# A nanobody against L-rhamnose mutarotase

A tryptophan sits in a loop of bacterial L-rhamnose mutarotase, at a site otherwise built from helices. What should a nanobody offer such a surface? Every structure and binding effect here is computed, and none has been measured.

The target: MTKRYTMALDLKDDPTLIAEYEKFHQAVWPEIQKSIKDAGIEVMEIYRWENRLFMIMETTEDFSFEKKAAMDAANPKVREWEDLMWTYQQGLPGVPEGEKWQVMNKIFEL

The starting nanobody: DVQLQESGGGLVQAGGSLRLSCAASGSILDLLEIGWWRQAPGKEREFVARIFNAGTTLLADSVKGRFTISIDSAENTLALQMNRLKPEDTAVYYCFAVHERMYWGQGTQVTVSS

Numbering runs sequentially along each chain, with no antibody scheme. Each round makes replacements in the nanobody and compares the result with the baseline, the best design so far.

## The CDR3 and CDR2 contacts

What happens with Val98→Gly and Met102→Arg? In CDR3, Val98 rests on the target's Phe24, and Met102 on its Trp29 and Glu80. Predicted affinity falls sharply, and the model cannot place the nanobody reliably. Losing valine's side chain and putting a charge in place of methionine could each spoil nonpolar packing.

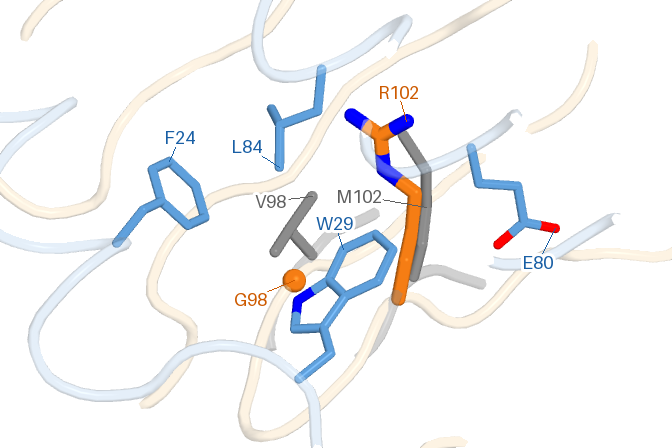
Val98→Gly and Met102→Arg near Phe24, Trp29, Glu80 and Leu84, with old side chains gray, new ones orange and target residues blue. Each close-up shows one of several predicted models, with close polar atoms joined by dashes; the description keeps to bonds found in a majority of the models.

How about Arg50→Ile and Phe52→Arg in CDR2? Arg50 forms a salt bridge with the target's Glu20 and a hydrogen bond to Tyr88, while Phe52 lies against Glu20 and Phe24. Predicted binding is greatly reduced, with no dependable pose. Isoleucine can make neither polar bond, and arginine probably substitutes poorly for the ring.

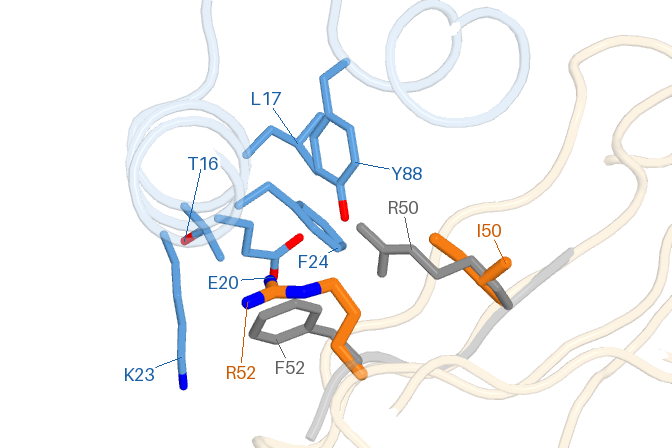
Arg50→Ile and Phe52→Arg, overlaid on the baseline pose, near the target's Glu20, Phe24 and Tyr88.

What of His99→Lys and Glu100→Gly in CDR3? His99 has no lasting target contact, and Glu100 only grazes the target's Trp29. Predicted affinity rises, and this becomes the baseline. Lys99 also makes no lasting contact, and Gly100 brushes Trp29 and Pro30, but the nanobody's Met102 now reaches the target's Leu84. Glycine may let the loop settle differently, though lysine could contribute too.

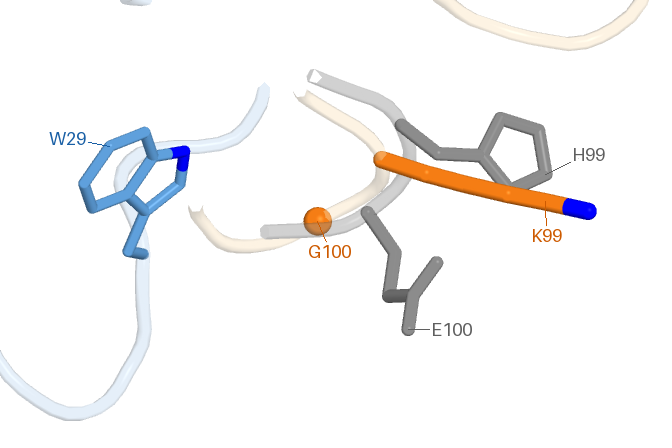
His99→Lys and Glu100→Gly beside the target's Trp29.

What follows from Arg50→Pro and Phe52→Leu? Arg50 bonds to the target's Glu20 and Tyr88, and Phe52 now covers Lys23 as well as Glu20 and Phe24. The pair is predicted to be severely damaging, and the pose is uncertain. Proline cannot reproduce arginine's bonds, and leucine lacks a flat aromatic face.

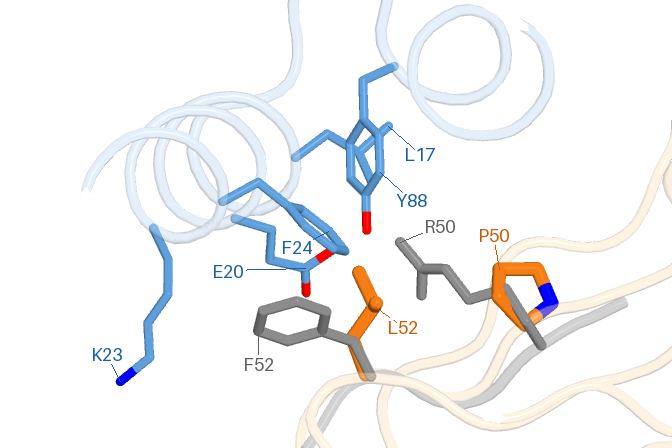
Arg50→Pro and Phe52→Leu, overlaid on the baseline pose, near the target's Glu20, Phe24 and Tyr88.

And Arg50→His with Phe96→Tyr? Arg50 holds the target's Glu20 and Tyr88, while Phe96 in CDR3 just skims Leu84. This variant is far less likely to bind, by the model, and has no clear placement. Histidine is short and mostly neutral, so it probably misses the salt bridge, although tyrosine's added hydroxyl may also matter.

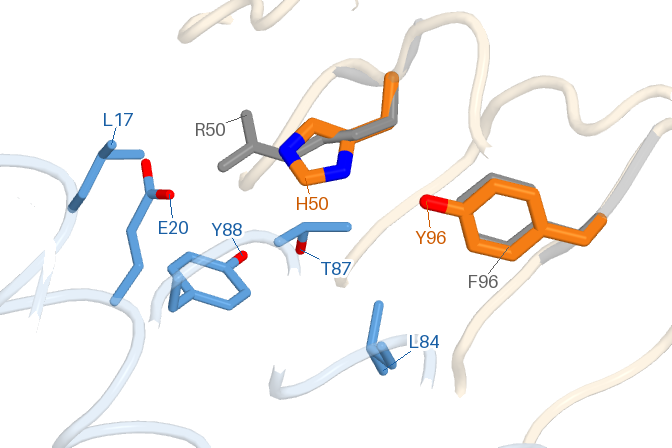
Arg50→His and Phe96→Tyr, overlaid on the baseline pose, near the target's Glu20, Leu84 and Tyr88.

## CDR1 and the target's Phe24

How does the interface respond to Glu33→Met and Val98→Thr? Glu33 in CDR1 hydrogen-bonds to the target's Tyr88, and Val98 now leans on Trp29. Predicted binding is improved, and both replacements join the baseline. Met33 gives up the hydrogen bond and nestles against Phe24 and Leu84, while Thr98 keeps the Trp29 contact. A nonpolar chain plausibly suits this greasy patch better than a carboxylate, but neither replacement is tested alone.

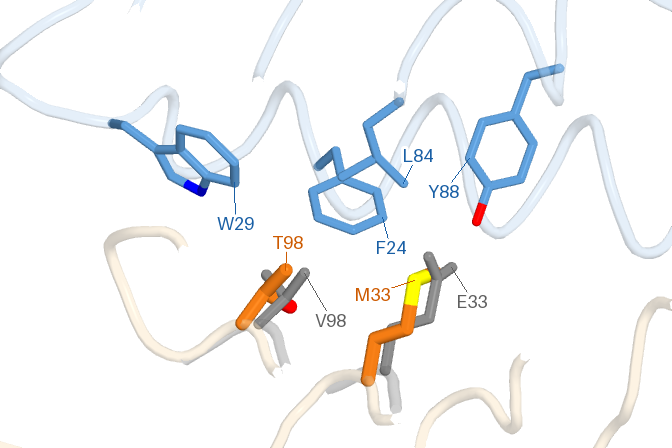
Glu33→Met and Val98→Thr among the target's Phe24, Trp29, Leu84 and Tyr88.

What about Leu32→Thr and Gly55→Arg? Leu32 in CDR1 lies against the target's Lys23 and Phe24, and Gly55 in CDR2 has no stable contact. The predicted effect is positive, so both are carried forward. Thr32 retains only Phe24, and Arg55 finds no regular partner. The contacts do not explain this gain.

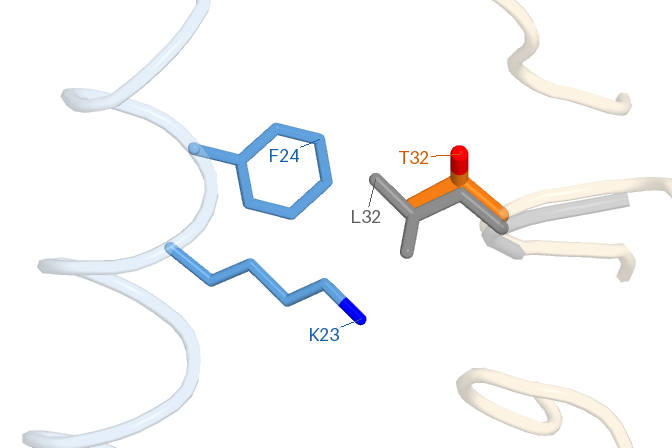
Leu32→Thr beside the target's Lys23 and Phe24.

## CDR3 and its partners around the target's Trp29

What do Gly100→Asp and Met102→Val bring? Gly100 brushes the target's Trp29 and Pro30, and Met102 spans Trp29, Glu80 and Leu84. Predicted affinity falls steeply. Asp100 touches as lightly as glycine, Val102 loses Leu84, and the nanobody's framework Trp37 comes off the target's Thr87. Valine seems too short, and aspartate may constrain the loop.

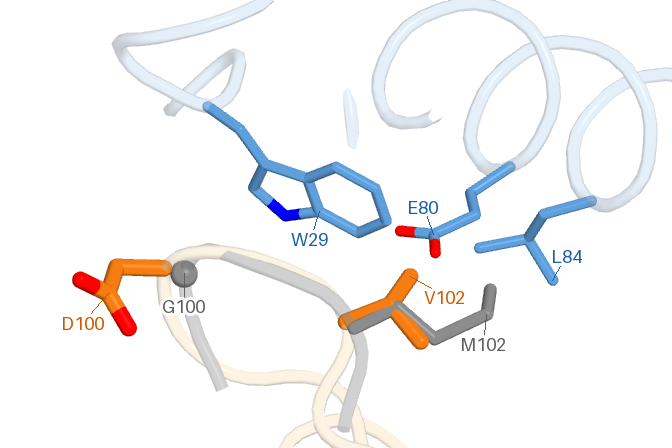
Gly100→Asp and Met102→Val near the target's Trp29, Glu80 and Leu84.

Where do Phe52→Leu and Arg101→Ile lead? Phe52 covers the target's Glu20, Lys23 and Phe24, while Arg101 in CDR3 sits near the similarly charged Lys77. Predicted binding is much reduced, and no trustworthy pose emerges. Any relief from charge repulsion is apparently outweighed, perhaps by loss of the ring.

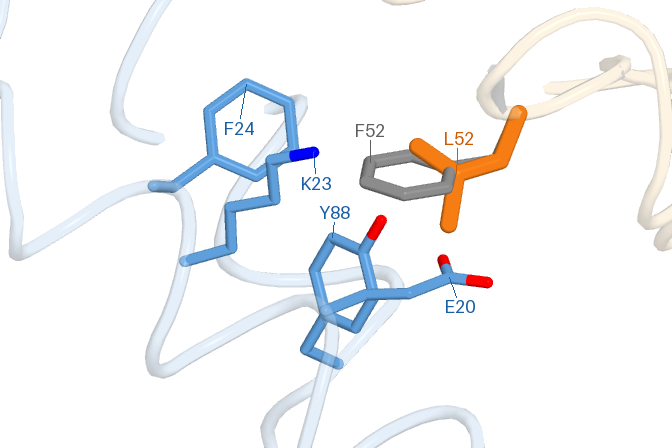
Phe52→Leu, overlaid on the baseline pose, near the target's Glu20, Lys23 and Phe24.

How do Phe52→Arg and Thr98→Ser fare? Phe52 lies across the target's Glu20, Lys23 and Phe24, and Thr98 meets Trp29. The predicted effect is strongly negative, leaving the placement unresolved. Both replacements remove nonpolar surface, a ring and a methyl group, which probably weakens packing on the target's aromatic residues.

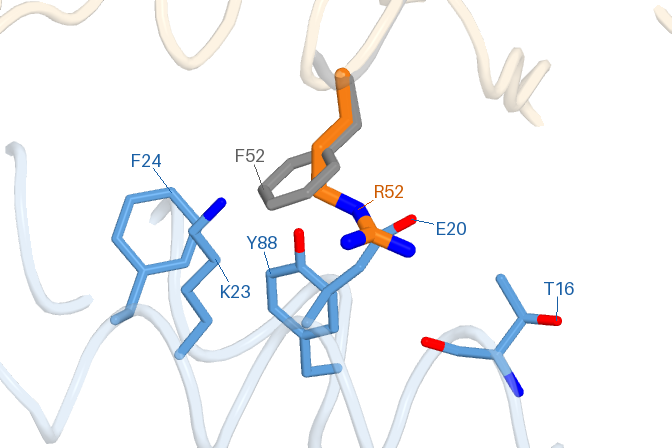
Phe52→Arg, overlaid on the baseline pose, near the target's Glu20, Lys23 and Phe24.

What would you expect of Arg101→Lys and Met102→Phe? Arg101 neighbors the target's Lys77, and Met102 touches Trp29, Glu80 and Leu84. Predicted affinity falls a long way. Lys101 grazes Trp29, and Phe102 keeps all of methionine's partners, so the contacts offer little explanation. A rigid ring may fit less well than a flexible chain.

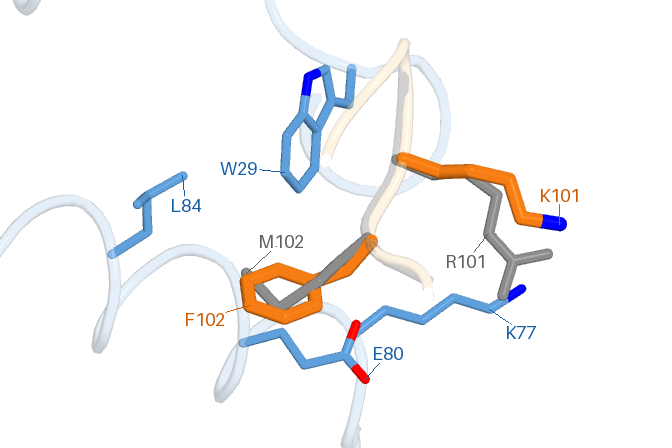
Arg101→Lys and Met102→Phe near the target's Trp29, Lys77, Glu80 and Leu84.

And Thr32→Ser with Met102→Arg? Thr32 rests on the target's Phe24, and Met102 on Trp29, Glu80 and Leu84. The design is much less likely to bind, by the model, which finds no convincing pose. Arginine might seem a partner for Glu80, but its charge probably suits Trp29 and Leu84 poorly, and serine offers Phe24 less surface.

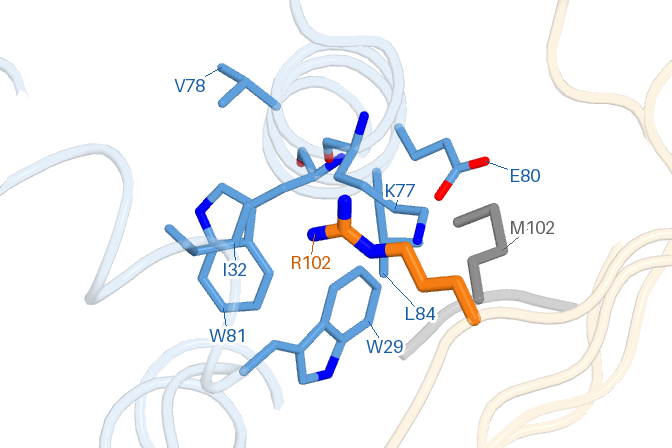
Met102→Arg, overlaid on the baseline pose, near the target's Trp29, Glu80 and Leu84.

What comes of Gly100→Leu and Arg101→Tyr? Gly100 skims the target's Trp29 and Pro30, and Arg101 lies near Lys77. The pair is predicted to be highly damaging. Leu100 still only skims, and Tyr101 settles on Pro30 and Glu31, while the nanobody's framework Glu44 loses a salt bridge to the target's Arg79. The added bulk may shift the whole nanobody.

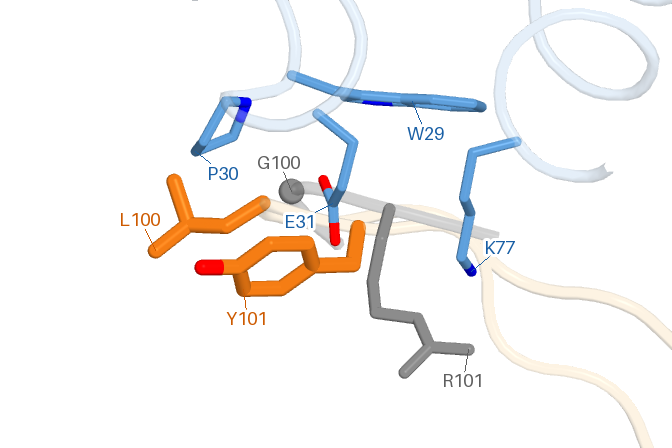
Gly100→Leu and Arg101→Tyr near the target's Trp29, Pro30, Glu31 and Lys77.

How about Arg101→Leu and Met102→Asn? Arg101 sits by the target's Lys77, and Met102 fills the space by Trp29, Glu80 and Leu84. Predicted binding is sharply reduced, and the pose is unreliable. Short, polar asparagine is probably a poor filler here, though leucine may share the blame.

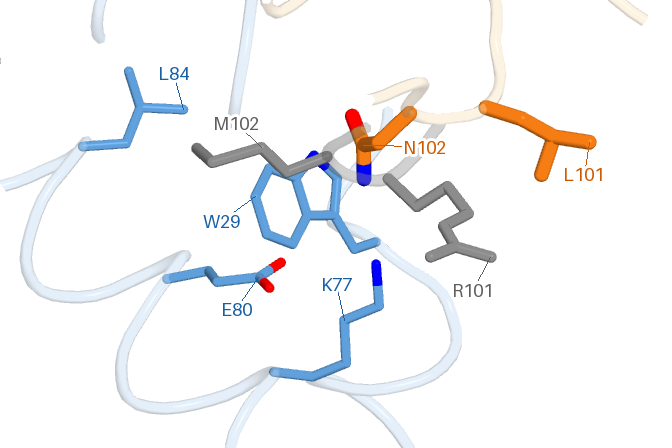
Arg101→Leu and Met102→Asn near the target's Trp29, Lys77, Glu80 and Leu84.

What happens with Thr56→Trp and Gly100→Gln? Thr56 in CDR2 lightly touches the target's Thr16 and Glu20, as Gly100 does Trp29 and Pro30. Predicted affinity falls, though less steeply than in the previous round. Trp56 presses on Thr16, Gln100 adds nothing, and the nanobody's Arg50 loses its hydrogen bond to the target's Tyr88. The new packing may come at that bond's expense.

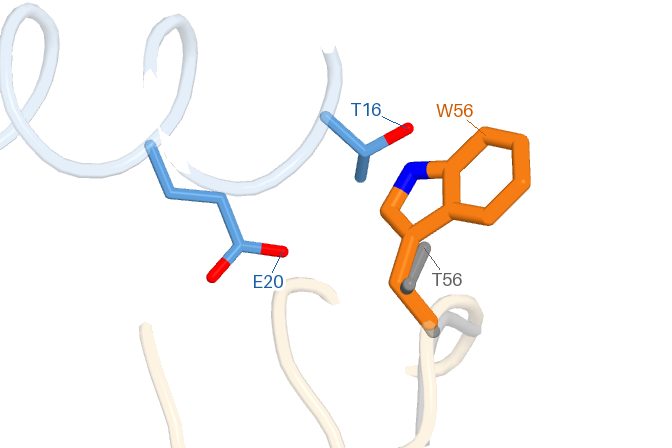
Thr56→Trp beside the target's Thr16 and Glu20.

What of Gly100→Asp with Arg101→Phe? Gly100 makes glancing contact with the target's Trp29 and Pro30, and Arg101 is close to Lys77. The predicted effect is large and negative. Phe101 lies against Trp29, and Asp100 remains marginal. The contacts do not account for the loss, but the loop may depend on glycine's flexibility.

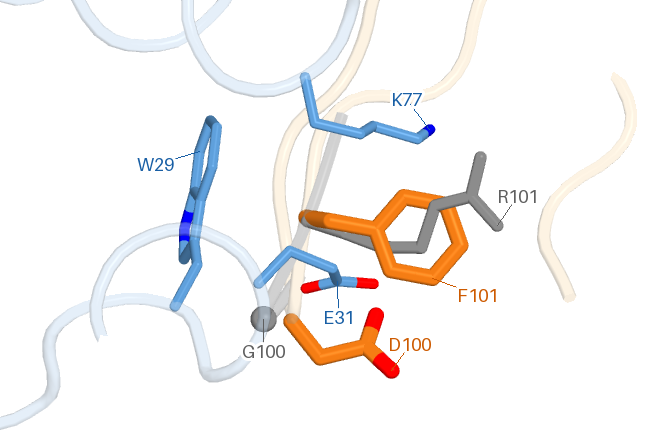
Gly100→Asp and Arg101→Phe near the target's Trp29, Glu31 and Lys77.

## CDR2 against the target's Glu20 helix

How do Phe52→His and Arg101→His compare with the baseline? Phe52 rests on the target's Glu20, Lys23 and Phe24, and Arg101 neighbors Lys77. Predicted binding is greatly reduced, with no settled pose. His52 preserves a ring, but perhaps one too small and polar, and His101 may contribute as well.

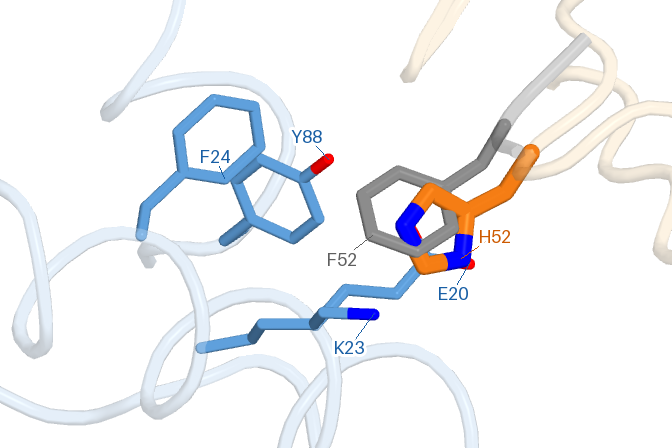
Phe52→His near the target's Glu20, Lys23, Phe24 and Tyr88.

What follows from Phe52→Leu and Gly100→Arg? Phe52 covers the target's Glu20, Lys23 and Phe24, while Gly100 brushes Trp29 and Pro30. Predicted affinity falls heavily, and the placement is doubtful. Losing the ring and burdening the loop are both plausible causes.

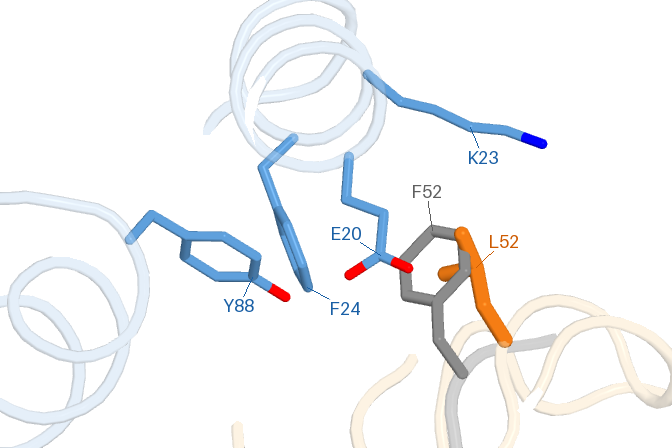
Phe52→Leu near the target's Glu20, Lys23, Phe24 and Tyr88.

And Phe52→Lys with Asn53→Leu? Phe52 meets the target's Glu20, Lys23 and Phe24, and its neighbor Asn53 grazes Lys23. The combination is predicted to be very damaging, and the model cannot position it with confidence. Lys52 would trade aromatic packing for a charge near the target's Lys23, a likely cost, while leucine's share is unknown.

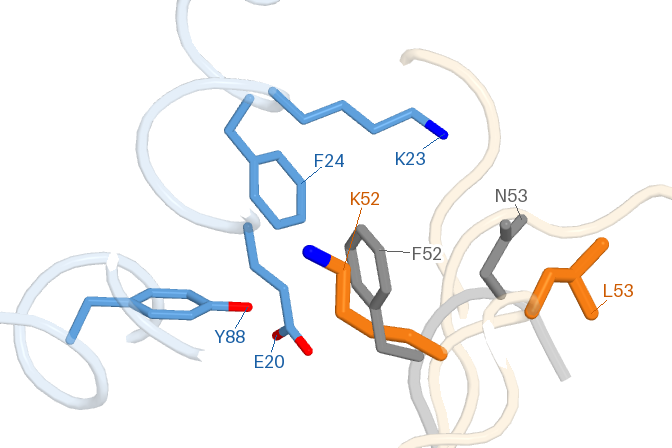
Phe52→Lys and Asn53→Leu, overlaid on the baseline pose, near the target's Glu20, Lys23 and Phe24.

## The whole interface

The best design carries Leu32→Thr, Glu33→Met, Gly55→Arg, Val98→Thr, His99→Lys and Glu100→Gly. Its predicted binding is greatly improved over the start, and its interface is modelled with confidence.

Its sequence: DVQLQESGGGLVQAGGSLRLSCAASGSILDLTMIGWWRQAPGKEREFVARIFNARTTLLADSVKGRFTISIDSAENTLALQMNRLKPEDTAVYYCFATKGRMYWGQGTQVTVSS

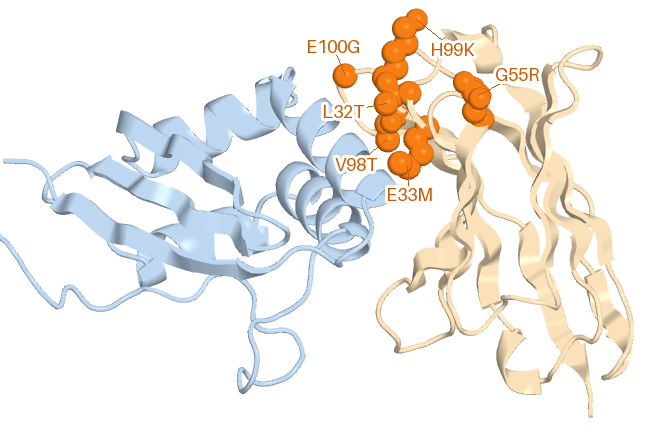
The final complex, with the target pale blue, the nanobody pale orange and side chains that differ from the start as orange spheres.

So what does this target want? Because replacements always come in pairs, preferences at single positions remain inferences. The predictions favor nonpolar packing on the target's Phe24, Trp29 and Leu84, supplied by flexible methionines at nanobody positions 33 and 102, small branched threonines at 32 and 98, and a phenylalanine ring at 52.

Around that core, they favor a long, positive Arg50 reaching the target's Glu20 and Tyr88. The framework takes part too: Glu44 pairs with the target's Arg79, Arg45 pairs with Asp83, Trp104 hydrogen-bonds to Glu80, and Trp37 and Phe47 rest on Thr87.

The predictions argue against replacing the nanobody's Arg50, Phe52 or Met102, shrinking position 98, or giving position 100 a side chain. They also favor keeping Arg101, despite the target's nearby Lys77, since no variant that replaces it improves on the baseline.